The target is a DUF6957 domain-containing protein from Gammaproteobacteria.

Target sequence: MNIEEFLDQTDRVFNDEGIPCDFGCSQHSIPTMIEYVKNNLSPYPYTVVSGWKWIDIDVSKEIKEDLKKYGFKPCALFARKVIDAERMRRFNSVRTTLLQGFHNNCIFLTQNTAYILCGPGKRVSINSRVFSSLMG

Starting nanobody, numbered sequentially along the chain: EVQLVESGGGLVQPGGSLRLSCAASGFNFRLRNMSWVRQAPGKGLEWVSYINWNGSDTNYADSVKGRFTISRDNSKNTLYLQMNSLRAEDTASYYCARLDVGYGPRLVWGQGTLVTVSS

All structures and binding outcomes here come from prediction, and none has been measured.

In round 1, the binder acquires L31M, and the complex is predicted to be more stable. In CDR1, leucine packs against target P43 and Y44 and makes a backbone hydrogen bond to Y44. Methionine keeps all of this and also reaches target N112, probably because it is longer and more flexible. This variant becomes the running best.

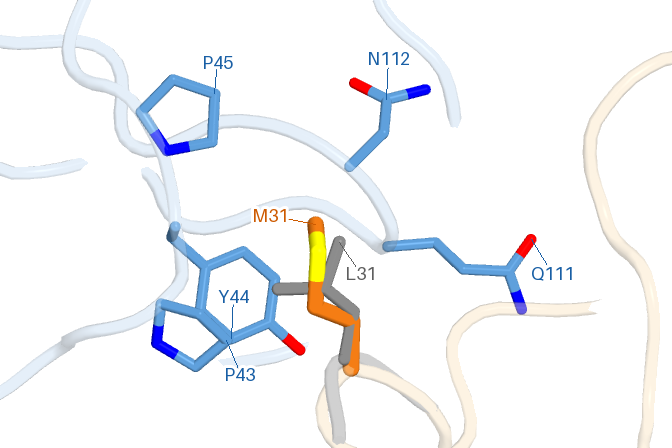
L31M near target P43, Y44 and N112, with the old side chain in gray, the new one in orange and target residues in blue. In every panel, a dashed line is a polar contact in that particular model; some don't hold up in repeat predictions, and the text doesn't count them.

Round 2 assesses Y103L+P105R+L107M, whose predicted binding is far weaker than that of the running best. These CDR3 changes shift the binder to a different pose. Position 103 loses its faint touch on target M135, position 105 leaves target L67, and position 107 trades target Y70 for L7 and D8. A charged arginine may suit the nonpolar L67 poorly, though its effect is not isolated. The changes are dropped.

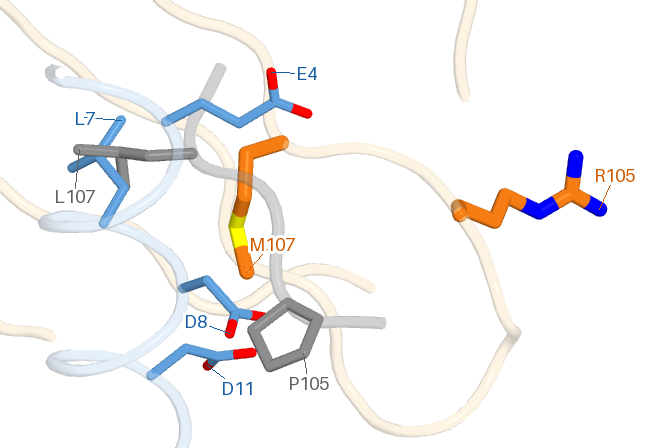
L107M and P105R with target E4, L7, D8 and D11, the old binder laid onto the new pose.

In round 3, the predicted effect of R30Y+L99M+D100N+Y103L on binding is strongly negative. Beforehand, binder R30 rests on target P43 and binder L99 on target Y70 and F72, while positions 100 and 103 only graze the target. The variant cannot be placed reliably, so there are no new contacts to explain the loss. The running best stands.

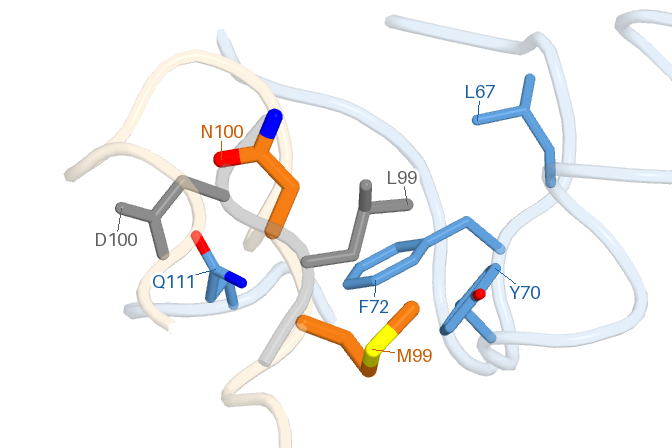
L99M and D100N near target L67, Y70, F72 and Q111, the variant laid onto the earlier pose.

When round 4 introduces R30I+W53Q+D100N into the running best, predicted binding declines sharply, and the pose is again uncertain. In CDR2, W53 had covered the target loop from L41 to Y44. A smaller, polar glutamine is unlikely to replace that broad ring, although the other changes may share the blame. None is kept.

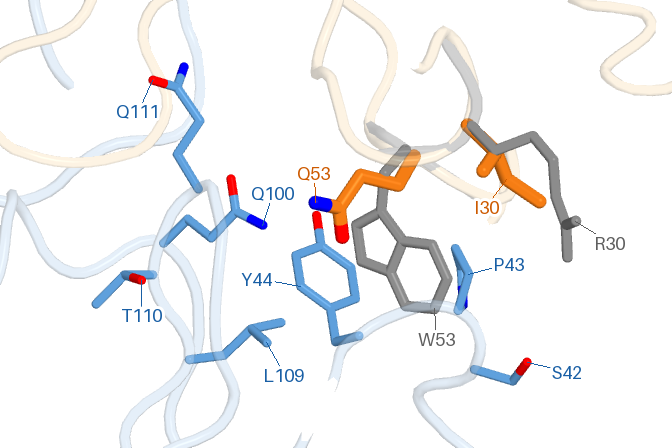
W53Q and R30I near target S42, P43, Y44 and Q100, the variant laid onto the earlier pose.

In round 5, the modelled complex with the binder bearing Y50F+V101T+G102S+P105L is likely tighter than with the running best. In CDR2, F50 keeps the tyrosine's packing on target K69, Y70 and G71, and in CDR3, L105 takes over the proline's contact with target L67. Threonine at 101 is shaped like valine and still packs on target F72 and L98, but it adds a hydrogen bond to target Q111. Binder S102 bonds to Q111 too, where glycine only brushed it. These polar links plausibly help, though no single change can be credited. All are carried forward.

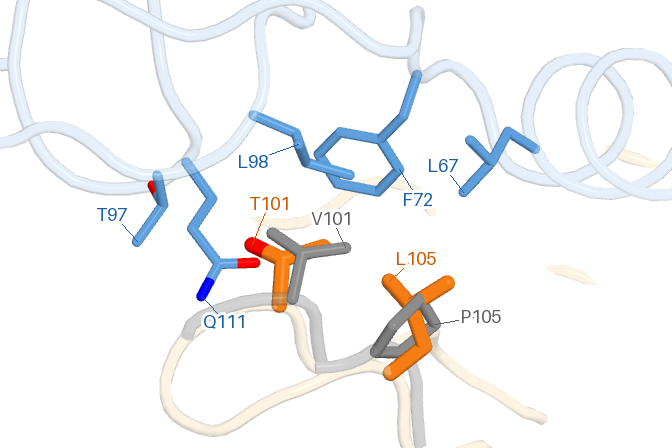
V101T and P105L with target L67, F72, L98 and Q111.

With S56G in round 6, the complex is expected to be about as stable as before. Neither serine nor glycine at this CDR2 position makes lasting contact with the target, which fits the lack of effect. The running best keeps serine.

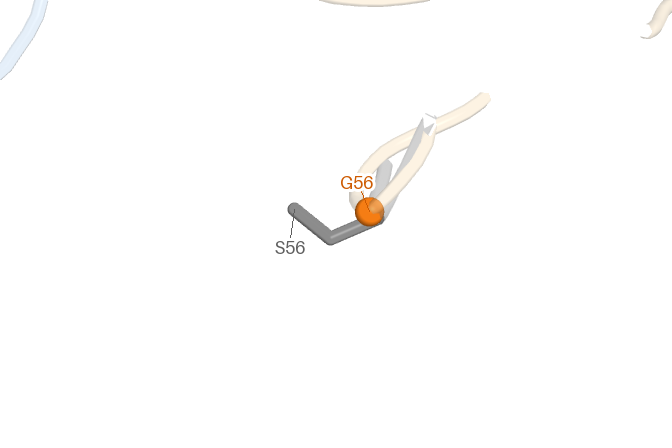
S56G, with no target residue near enough to draw.

Round 7 tests N33H+S35G+T101N, and predicted binding is much weaker than that of the running best. Binder N33 had hydrogen-bonded to the backbone of target Y70, binder S35 had packed on that same residue, and binder T101 had joined target F72, L98 and Q111. Disturbing both sites together may be too much, but without a dependable pose the cause stays open. The set is discarded.

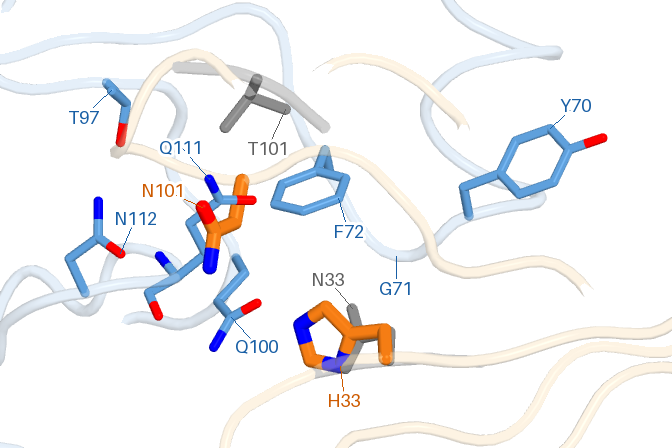
T101N and N33H near target Y70, F72, Q100 and Q111, the variant laid onto the earlier pose.

In round 8, the computed effect of T101Y on binding is strongly negative. Tyrosine touches target F72 and Q111 but gives up the threonine's packing on L98 and its hydrogen bond to Q111. Binder R32 also loses its bond to the Q111 backbone. The rigid ring seems too bulky for this spot, and threonine stays.

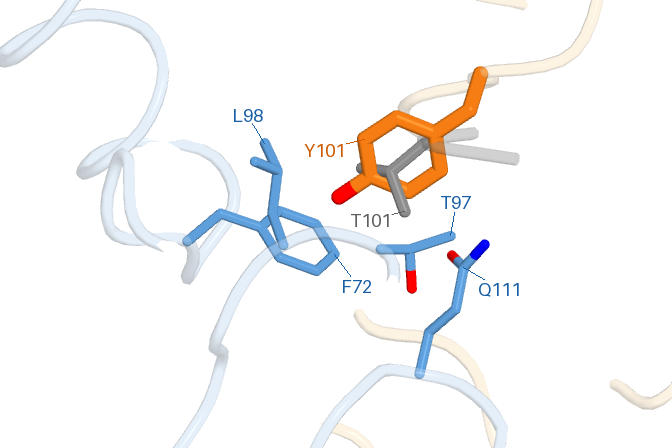
T101Y with target F72, T97, L98 and Q111.

When L99Y enters the running best in round 9, predicted binding declines steeply. Like leucine, tyrosine at this CDR3 position packs on target Y70 and F72, and it adds contact with L67 and a backbone hydrogen bond to Q111. The contacts therefore do not explain the loss. Crowding or a buried hydroxyl is a possible cause, and leucine is retained.

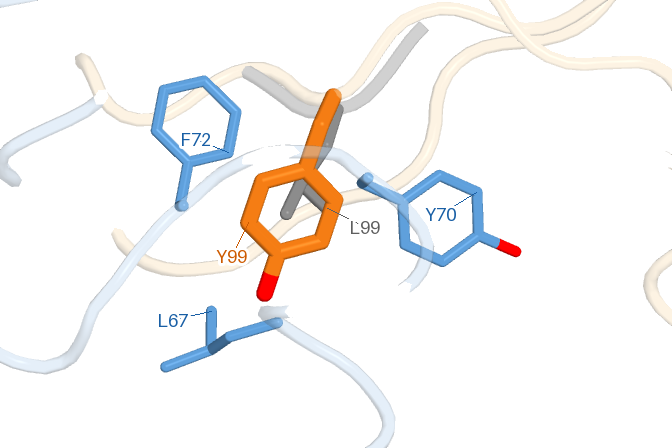
L99Y with target L67, Y70 and F72.

In round 10, the complex with the binder bearing R30I+R32K+S102I+L105F is predicted to be looser than with the running best. Binder I30 still meets target P43, and binder K32 keeps the bond to the target Q111 backbone but lacks the arginine's packing there. Isoleucine at 102 cannot make the serine's hydrogen bond to Q111, and position 105 moves from target L67 to L98. A weaker hold on Q111 is one plausible reason. The running best is unchanged.

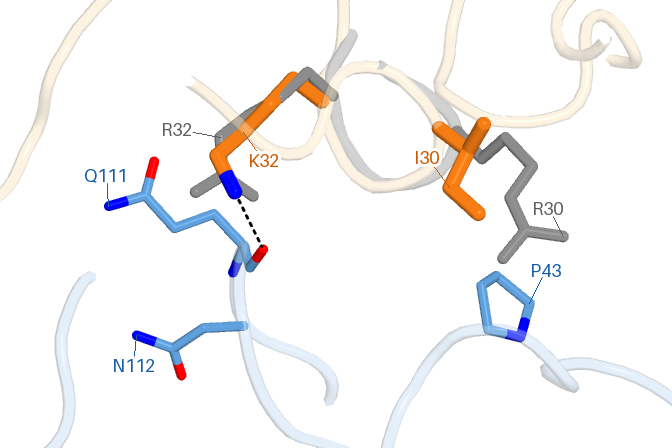
R32K and R30I with target P43, Q111 and N112.

Once the binder acquires M31F+S35L+L99K+S102T in round 11, the complex is predicted to be far less stable. No trustworthy pose emerges. The changes put bulkier side chains at position 31, against target P43 and Y44, and at 35, against target Y70. They also bring a charge to the aromatic Y70 and F72 patch and alter a partner of target Q111. Any of these could hurt, and all are dropped.

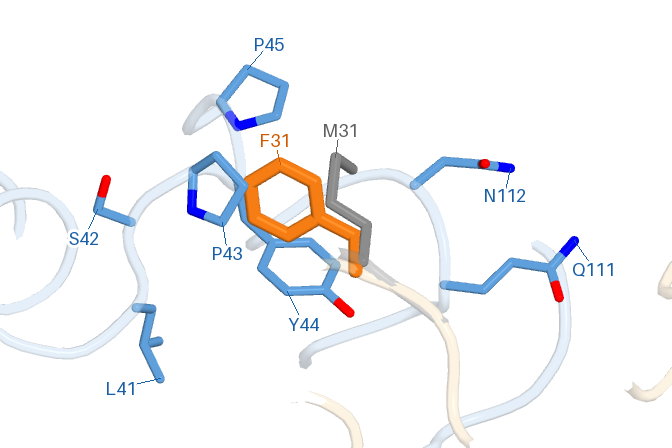
M31F near target P43, Y44 and N112, the variant laid onto the earlier pose.

Round 12 assesses L107M alone, and predicted binding is on par with that of the running best. Methionine packs on target Y70 as leucine does, so either nonpolar side chain appears adequate. This also suggests that the other changes drove the loss in round 2, although the background has since changed. Leucine stays.

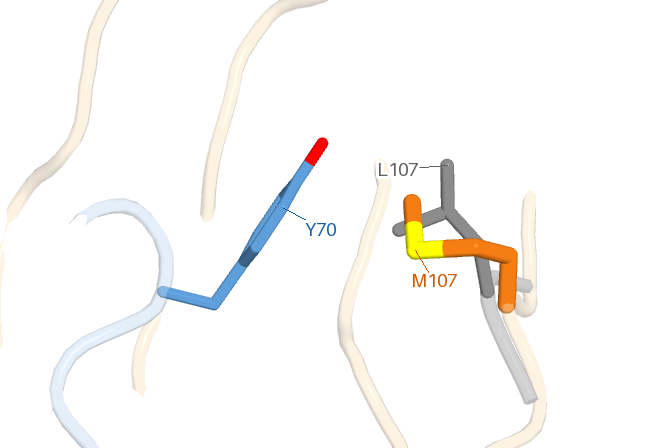
L107M with target Y70.

In round 13, the predicted effect of N33S on binding is negative. Asparagine in CDR1 hydrogen-bonds to the backbone of target Y70, whereas the shorter serine only skims Y70 and Q100. Binder S35 gains a bond to the target K69 backbone, but binder R32 loses its bond to the Q111 backbone. The asparagine's reach seems to matter, and it is kept.

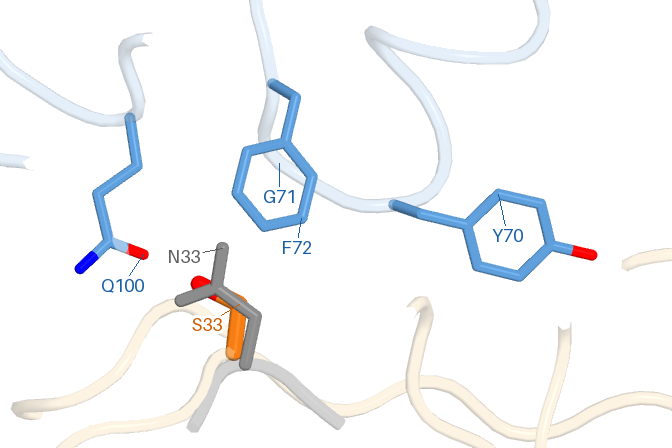
N33S with target Y70, G71, F72 and Q100.

When round 14 introduces T101Q, predicted binding holds roughly steady. Glutamine gives up target F72 and the hydrogen bond to Q111, but packs on T97, L98 and Q111 and bonds to the L98 backbone. Binder L105 also gains contact with target L98. The trade looks even, suggesting that a flexible side chain can adapt where tyrosine cannot. The running best keeps threonine.

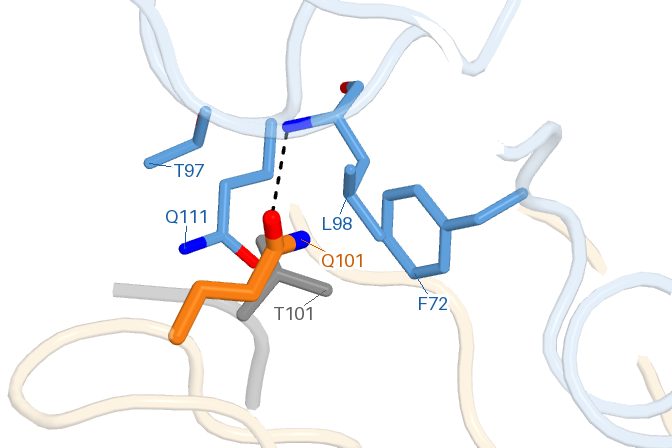
T101Q with target F72, T97, L98 and Q111.

In round 15, the modelled complex with the binder bearing S35G+F50Q+L99F+D100T is likely much looser than with the running best. Binder positions 35, 50 and 99 had all packed around target Y70, while position 100 only grazed target Q111. Reshaping so much of that cradle probably disrupts it, but the pose is too uncertain to tell. Nothing is carried forward.

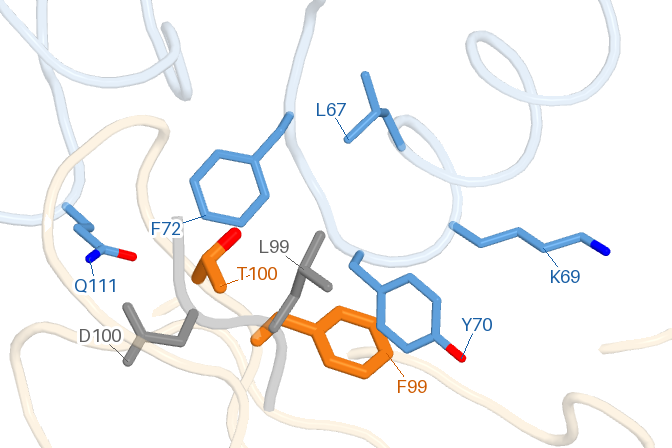
L99F and D100T near target L67, Y70, F72 and Q111, the variant laid onto the earlier pose.

With D100E+Y103F+L105W in round 16, the complex is predicted to be more stable. Binder E100, longer than aspartate, turns a faint touch on target Q111 into a hydrogen bond. Binder F103 packs on target G136, where tyrosine had no lasting contact. At 105, leucine met only target L67, whereas tryptophan spreads across the hydrophobic patch of V59, I63, L67, L98 and F131. Binder F50 loses contact with target K69. Covering the patch is a likely source of the gain, though the changes are not tested separately. All are kept.

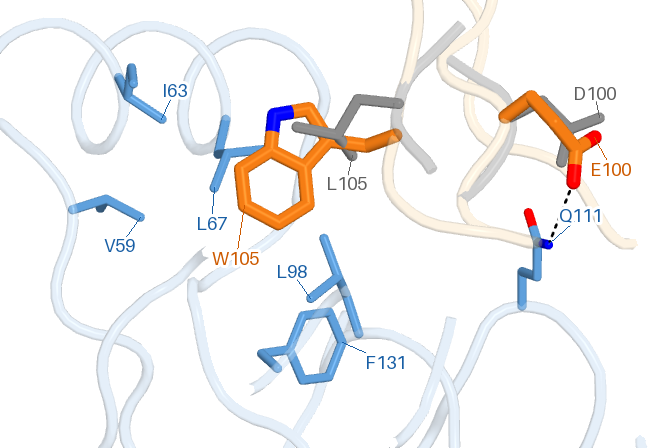
L105W and D100E with target V59, I63, L67, L98, Q111 and F131.

The best design overall carries L31M+Y50F+D100E+V101T+G102S+Y103F+P105W. It is predicted to bind far better than the starting nanobody, with a confidently modelled interface.

Final sequence: EVQLVESGGGLVQPGGSLRLSCAASGFNFRMRNMSWVRQAPGKGLEWVSFINWNGSDTNYADSVKGRFTISRDNSKNTLYLQMNSLRAEDTASYYCARLETSFGWRLVWGQGTLVTVSS

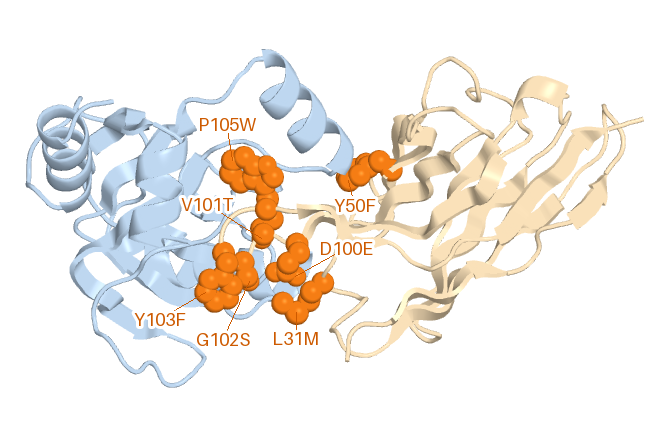
The whole final complex, with the target in pale blue, the binder in pale orange and side chains that differ from the start as orange spheres.

The predictions favor a binder that cradles target Y70 with S35, framework residues V37 and W47, an aromatic at 50, leucine at 99, and leucine or methionine at 107, while N33 bonds to the Y70 backbone. On the target loop from L41 to Y44, they favor methionine at 31, with W53 supplying broad packing. Target Q111 suits hydrogen-bonding partners such as binder R32, E100 and T101, and glutamine is also tolerated at 101. The hydrophobic patch around target L67 and L98 appears to want a large nonpolar side chain, with tryptophan at 105 covering the most.

The predictions argue against tyrosine at binder positions 99 or 101 and against shortening N33 to serine. Changing several of the residues around target Y70 at once also fares badly. Arginine at 105, lysine at 99 and glutamine at 53 are suspect, though each is seen only alongside other changes.